The antibody covered a surface of the Clostridium single-stranded DNA-binding protein where a helix lay beside several strands and loops, presenting aromatic side chains among acidic and basic ones. Nothing here was measured experimentally: all structures and binding effects were computational predictions.

Target sequence: MNRVMLIGRLTKDAELKQIEDRDVSLLRFVIAVNRYYNKENSKTDYIPIVVWGRHAEAIHKYMKKGKLISVVGRIQARNYEDKNGNKKYGIEIVSNEIKFLDPKKIDKVVSN

Starting antibody Fv: VH: EVTLKESGPALVKPTQTLTLTCTFSGFSISITGHEAGWIRQPPGKALEWLANIMFDDDKIYNPSLKNRLTISKDTSKNQVVLTMTNMDPVDTATYYCARLQSPKDQVWGQGTMVTVSS VL: DIQMTQSPSSLSASVGDRVTITCLASEDIGVPLAWYQQKPGKAPKLLIYAVDDLRSGVPSRFSGSGSGTDYTLTISSLQPEDFATYYCQQDKLRKTTFGGGTKVEIK

Modelled complex:
Amino acid sequence: MNRVMLIGRLTKDAELKQIEDRDVSLLRFVIAVNRYYNKENSKTDYIPIVVWGRHAEAIHKYMKKGKLISVVGRIQARNYEDKNGNKKYGIEIVSNEIKFLDPKKIDKVVSN
Amino acid sequence: EVTLKESGPALVKPTQTLTLTCTFSGFSISITGHEAGWIRQPPGKALEWLANIMFDDDKIYNPSLKNRLTISKDTSKNQVVLTMTNMDPVDTATYYCARLQSPKDQVWGQGTMVTVSS
Amino acid sequence: DIQMTQSPSSLSASVGDRVTITCLASEDIGVPLAWYQQKPGKAPKLLIYAVDDLRSGVPSRFSGSGSGTDYTLTISSLQPEDFATYYCQQDKLRKTTFGGGTKVEIK
């Protein structure tokens, strides 16, 4: 079983990338997830997320810095080389389920 | 050129299980980011989505039908498979498979007509 | 589940007419609304995705608009090849729902 559920805020506008030799898009971004144990020791985890395919294309225009989202996905190991050729080891969350949790979207337009 | 071909029985009796196969040509269904699905259309009626499957075997079903549907893939045969249990005459429809991973590269099969009758 | 109410269910129009088709969602769907064209005996063909993005090869007389719950497909000058049935489609949270369709017939 490999399942992750997170709530956090986008740290930057998300960038849509095209993988042309595979006919697919991806969206990579980071969310800030707060740890709340007490007022003096609030900590933040920065969690890398990836979304593939048509869902990435559908949501990328809404993926702005500060947006509150929920993420359901799985942990995947990610090994890569940086621009200097150094090998890096990391993880990312592969998600197929993103919900926007900001309550301000369209309800104010309807009330007018 | 990417093409999809639906195959399966044209006639099914009530209560039987329908199995449909979608064969992909010109594209590997194991590629990261791949997504495929099944959509049906009763004669003269609107389109109805059934199920999708992702490259990583993540699956999602139409909630009204999920107890009757199973979607799977056979990567060695480059096929996506739909199984629908307890068929009824109201399930008579044209069944389409589609590659859905990107709007730019969306591809549909030509569809296969399935009739459910005694 | 999100319901899509498409109107009108059918219309008759002449070549050159401006045609407008609407879809109302039962709740806010955001960006992932698409429009399909289907001719008799053929699979549906994607015209517009992400509300207003035309798929490559789709004539510029087709346009999409809308937000929230209200969405519109417009054909600015109807052509003989545009007589078909049109469907809207949403896939918020990957759960796809189609509208009931609009049959566009020649007058």

Binder residues carry the prefix H: (heavy chain) or L: (light chain), and unprefixed residues belong to the target. Numbering is sequential along each chain. Every round mutated the best design so far, the incumbent, and was judged against it.

The first round paired H:p.Asp105Asn with L:p.Thr96Glu, and predicted affinity increased. In CDR-H3, H:Asp105 had faced the like charge of Asp23, to which the neutral amide now hydrogen-bonded. In CDR-L3, L:Glu96 formed a salt bridge with Arg54 where threonine had made no steady contact. Either electrostatic change could have helped, and both were kept.

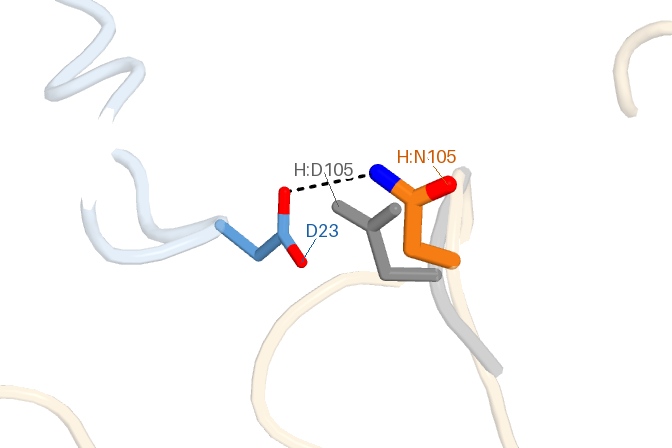
H:p.Asp105Asn beside Asp23, with the old side chain gray, the new one orange and the target blue. In every panel, a dashed line is a polar contact in that particular model; some don't hold up in repeat predictions, and the text doesn't count them.

With H:p.Lys104Asn and L:p.Pro32Phe, the next variant outperformed the incumbent in silico and replaced it. The CDR-L1 proline had only grazed Ala58, whereas phenylalanine lay against His55, Ala58 and Ile59 on the helix. Heavy position 104 was marginal before and after, so the ring's packing was the likelier cause, though it was not tested alone.

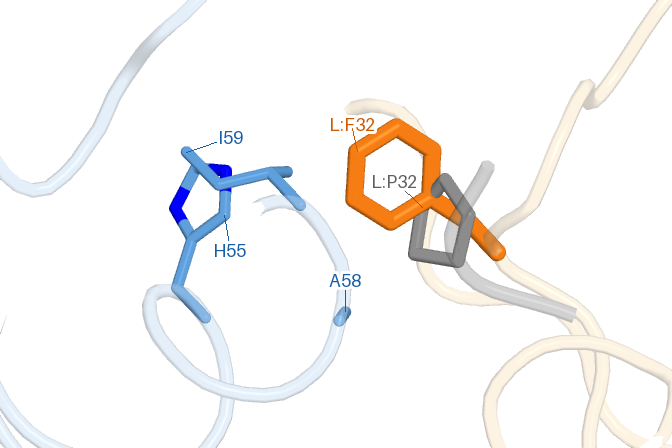
L:p.Pro32Phe with His55, Ala58 and Ile59.

Predicted affinity decreased with H:p.Gly33Lys and L:p.Asp28Glu. Lysine pressed against Val24 and Trp52, which glycine had scarcely reached, but the pose shifted, and its CDR-H1 neighbours H:Ile31 and H:Thr32 left Arg22 and Trp52. The light-chain mutation also forfeited a salt bridge to Lys104. Neither was retained.

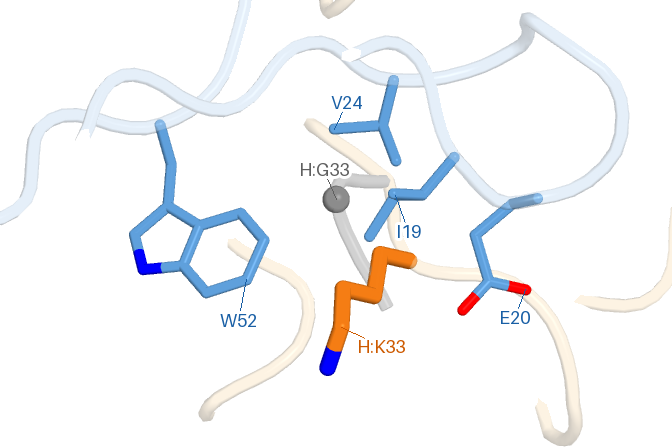
H:p.Gly33Lys near Val24 and Trp52, with the old binder overlaid on the new pose.

H:p.Gln101Trp, tried alone, underperformed severely in silico and was discarded. The CDR-H3 glutamine had hydrogen-bonded to the backbone of Arg22 and Asp23 and rested on Val24, while its main chain paired with that of Arg54. No reliable pose emerged for tryptophan, perhaps because the indole was too bulky for this space.

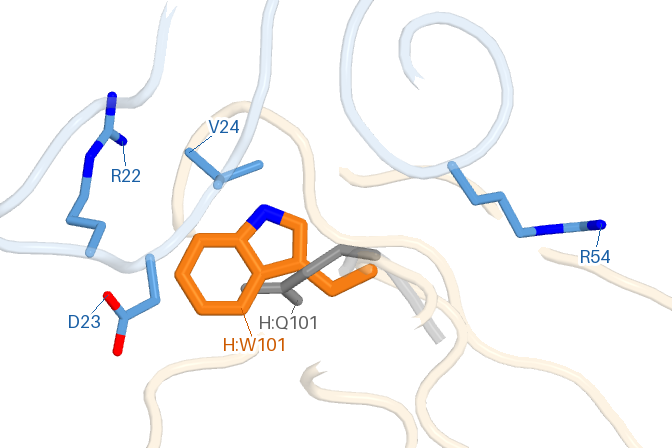
H:p.Gln101Trp with Arg22, Asp23, Val24 and Arg54.

Round five introduced H:p.Gly33Val, and predicted affinity decreased sharply. The complex could not be modelled with confidence. Glycine, which was retained, sat just beside Val24 and Trp52, where a branched side chain may have crowded the interface or strained the loop.

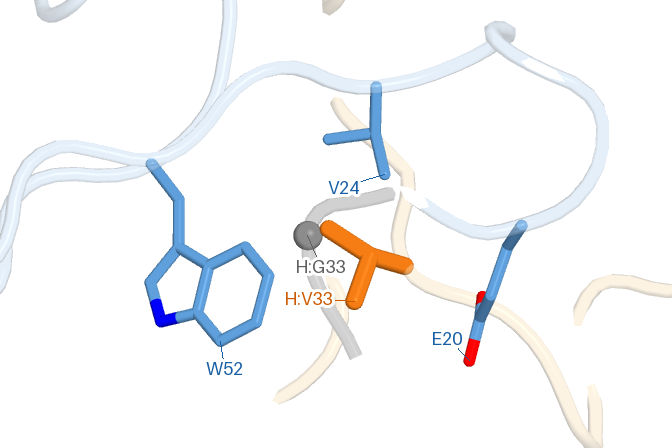
H:p.Gly33Val with Glu20, Val24 and Trp52.

The combination of H:p.Asp56Lys, H:p.Gln101Asp and L:p.Glu96Gln greatly underperformed in silico. In CDR-H2, lysine turned a salt bridge with Arg74 into a meeting of like charges, despite finding a hydrogen bond to Gln76. H:Asp101 lost the bonds to the Arg22 and Asp23 backbone, and L:Gln96 gave up the Arg54 salt bridge. New contacts, including a bridge from H:Asp58 to Arg74, evidently did not compensate, and the incumbent stood.

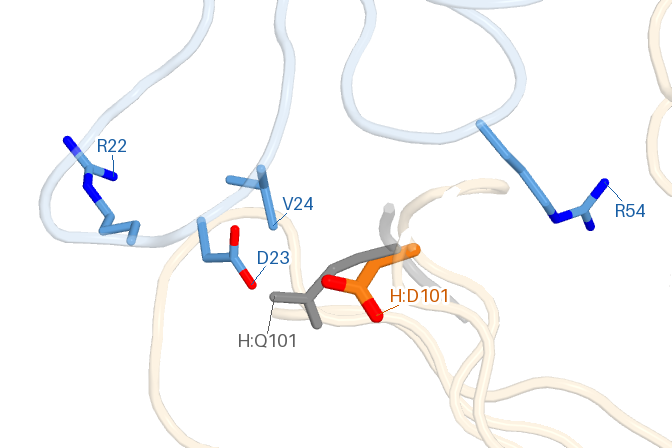
H:p.Gln101Asp with Arg22, Asp23, Val24 and Arg54.

Next came H:p.Phe55Trp, H:p.Ile60Tyr and H:p.Asn104Lys, which together increased predicted affinity. In CDR-H2, tryptophan preserved phenylalanine's contact with Trp52 and extended to Val94, while tyrosine hydrogen-bonded to Asn96 from a previously unengaged position. The restored lysine traded a faint contact with Glu57 for a hydrogen bond to Gln18. Longer reach plausibly helped at each site, and all three were carried forward.

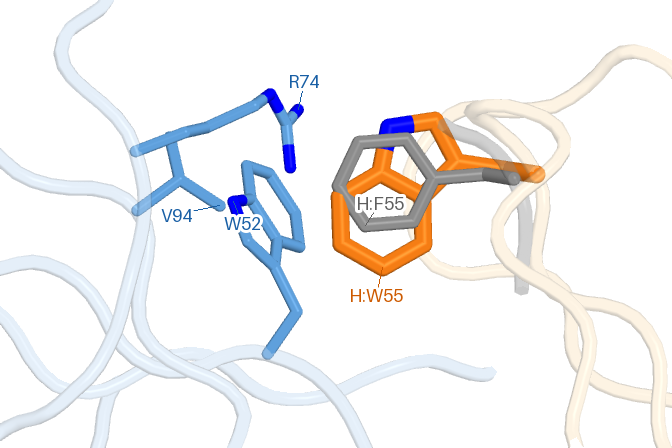
H:p.Phe55Trp with Trp52, Arg74 and Val94.

Round eight combined H:p.Thr32Trp, H:p.Leu100Tyr and L:p.Arg94Ala, with a large decrease in predicted affinity. Threonine had lain against Trp52 and leucine against Arg54, and the CDR-L3 arginine had contacted His55 and hydrogen-bonded to Asn96. The variant gave no trustworthy pose, so crowding by the new rings could not be distinguished from loss of the arginine. It was set aside.

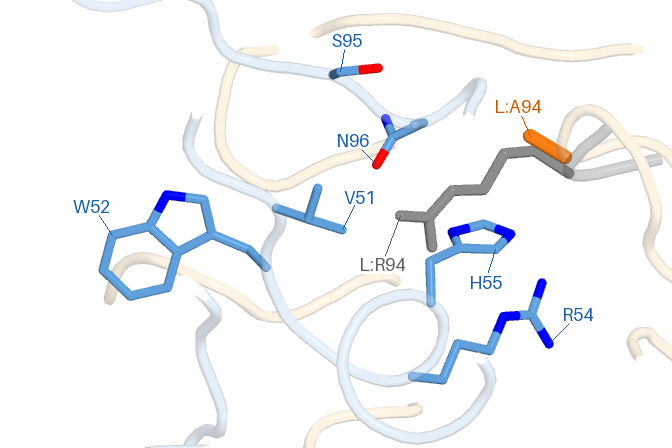
L:p.Arg94Ala with Arg54, His55 and Asn96.

A variant bearing H:p.Leu100Glu, L:p.Asp52Trp and L:p.Arg94Gln underperformed by a wide margin in silico and was dropped. It replaced the leucine against Arg54, a CDR-L2 acid paired with Lys61, and the arginine at Asn96. Its pose was too uncertain to show which loss mattered.

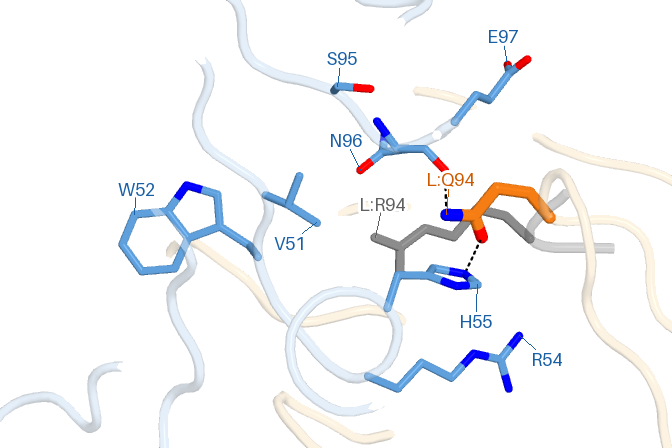
L:p.Arg94Gln with Arg54, His55, Asn96 and Glu97.

The single mutation L:p.Gly30Gln increased predicted affinity and was adopted. Glycine had offered the target no steady contact, but glutamine lay against Phe100 and hydrogen-bonded to its backbone. Neighbouring L:Val31 also gained Phe100 while losing Ala58. The benefit probably came from anchoring CDR-L1 to this strand.

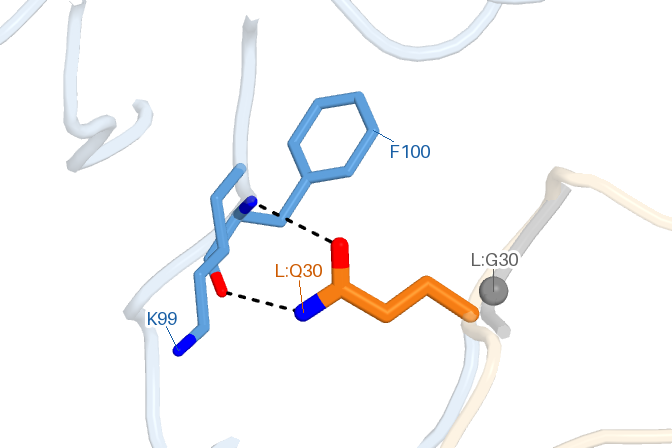
L:p.Gly30Gln with Lys99 and Phe100.

Predicted affinity was essentially unchanged by H:p.Asp56Asn, H:p.Gln101Gly and H:p.Lys104Tyr, so the incumbent remained. Asparagine surrendered the Arg74 salt bridge, and glycine kept only the main-chain bond to Arg54. Tyrosine engaged Glu57 in place of lysine's Gln18, H:Asp58 took up Arg74, and H:Tyr60 reached Glu97. Gains and losses may have cancelled.

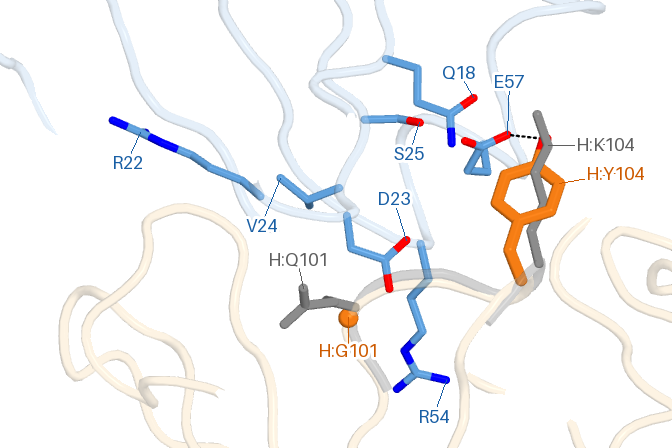
H:p.Lys104Tyr and H:p.Gln101Gly with Gln18, Arg22, Asp23, Arg54 and Glu57.

In round twelve, H:p.Trp55Leu, H:p.Ser102Asn and L:p.Gln30Trp underperformed in silico and were not kept. Leucine held neither Trp52 nor Val94, and L:Trp30 touched Phe100 without glutamine's hydrogen bond. H:Asn102 bonded to Asp23, which serine had only brushed, but this apparently fell short of offsetting the losses.

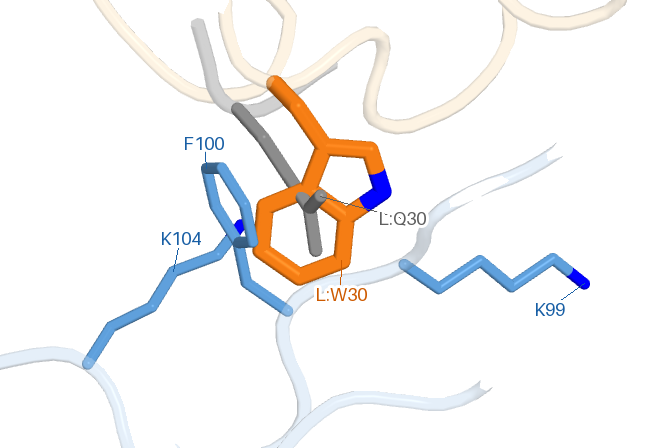
L:p.Gln30Trp with Lys99, Phe100 and Lys104.

Pairing H:p.Asp56Asn with L:p.Arg94His roughly matched the incumbent in silico without displacing it. The Arg74 salt bridge was lost, while histidine preserved arginine's contacts with His55 and Asn96 and removed a like charge near Arg54. The mutations were either individually mild or offset each other.

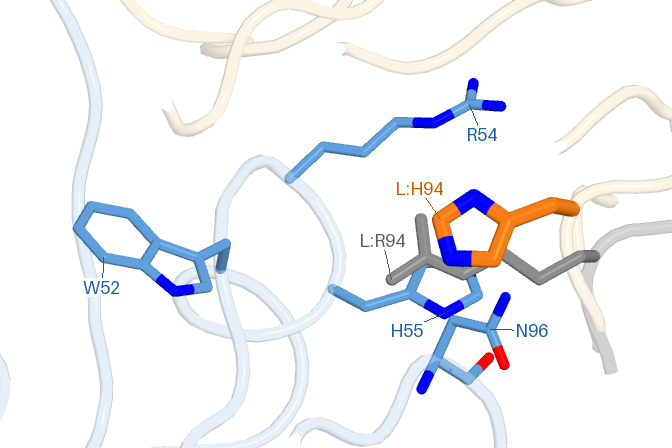
L:p.Arg94His with Trp52, Arg54, His55 and Asn96.

After H:p.Phe27Glu, H:p.Gly33Met and H:p.Tyr60Asn, predicted affinity decreased. Glutamate lost phenylalanine's contact with Arg22, and asparagine lost tyrosine's by then faint contact with Asn96 and Glu97. Methionine reached Arg22, Val24 and Trp52, but H:Ile31 and H:Thr32 disengaged, as they had with lysine here. A side chain at heavy position 33 thus seemed to displace its neighbours. The variant was rejected.

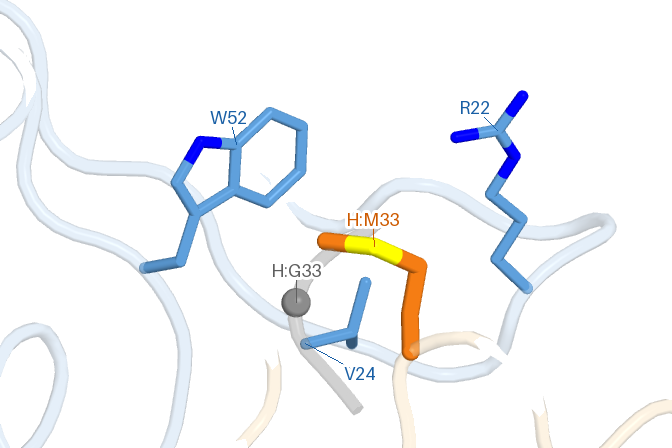
H:p.Gly33Met with Arg22, Val24 and Trp52.

H:p.Asn105Lys left predicted affinity about level, and asparagine stayed. A salt bridge to Asp23 replaced the hydrogen bond, but the cost of desolvating the charges may have consumed the added attraction.

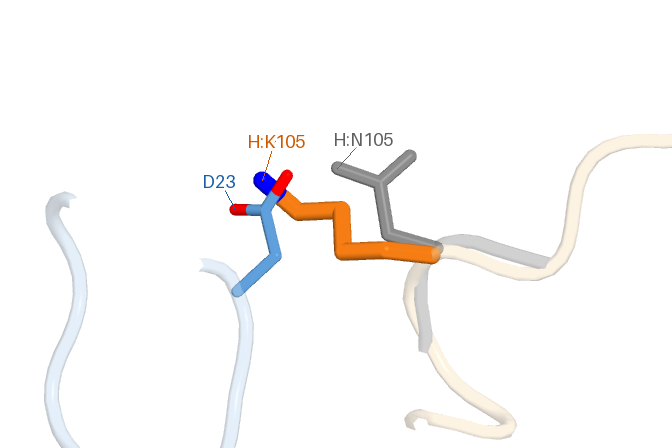
H:p.Asn105Lys beside Asp23.

Together, H:p.His34Phe, H:p.Met54Tyr and L:p.Leu93Tyr outperformed the incumbent in silico and were kept. L:Tyr93 settled against Glu97, which leucine had merely skimmed. Heavy position 34 had no steady target contact in either form, and position 54 only exchanged a glancing contact with Asn96 for one with Arg54, so the contacts did not explain any contribution from them.

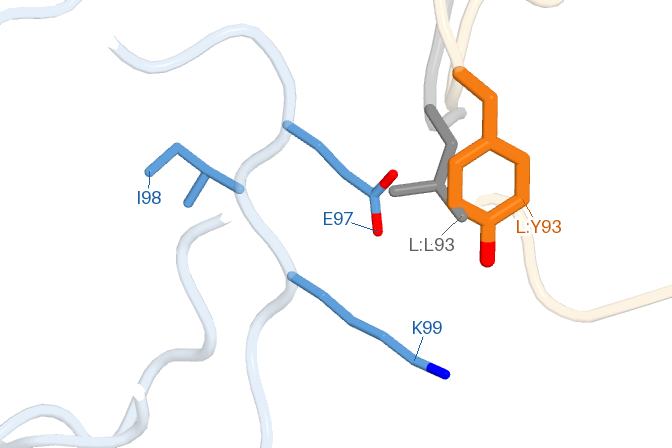
L:p.Leu93Tyr with Glu97, Ile98 and Lys99.

This variant was the best overall and far outperformed the starting design in silico. It carried H:p.His34Phe, H:p.Met54Tyr, H:p.Phe55Trp, H:p.Ile60Tyr, H:p.Asp105Asn, L:p.Gly30Gln, L:p.Pro32Phe, L:p.Leu93Tyr and L:p.Thr96Glu.

Final antibody Fv: VH: EVTLKESGPALVKPTQTLTLTCTFSGFSISITGFEAGWIRQPPGKALEWLANIYWDDDKYYNPSLKNRLTISKDTSKNQVVLTMTNMDPVDTATYYCARLQSPKNQVWGQGTMVTVSS VL: DIQMTQSPSSLSASVGDRVTITCLASEDIQVFLAWYQQKPGKAPKLLIYAVDDLRSGVPSRFSGSGSGTDYTLTISSLQPEDFATYYCQQDKYRKETFGGGTKVEIK

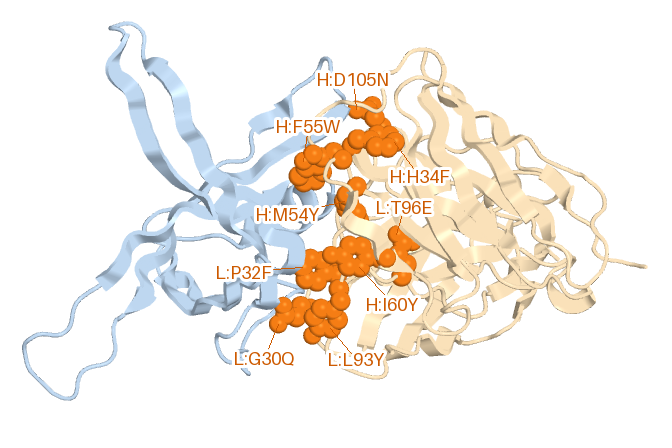
The final complex, with the target pale blue, the binder pale orange and side chains that differ from the start as orange spheres.

The predictions favored acids facing the target's basic residues: H:Glu35, L:Asp91 and L:Glu96 around Arg54, L:Asp52 and L:Asp53 at Lys61, and H:Asp56 at Arg74, where asparagine was tolerated in combination. Asp23 was suited by H:Arg99 and an amide or lysine at heavy position 105. Aromatic rings featured in the favored designs, although each arrived with other mutations: L:Phe32 on the helix, H:Trp55 across Trp52 and Val94, H:Tyr60 at Asn96 and L:Tyr93 at Glu97. L:Gln30 and H:Gln101 bonded to target backbone, and L:Gln30 was the only gain isolated by a single mutation.

The predictions disfavored every tested replacement of H:Gly33, as well as tryptophan at heavy position 101. Less directly, the combined mutations argued against placing like charges opposite Asp23 or Arg74, shrinking H:Trp55 to leucine, replacing H:Leu100, or putting alanine or glutamine at light position 94, where arginine and histidine both maintained contact with Asn96.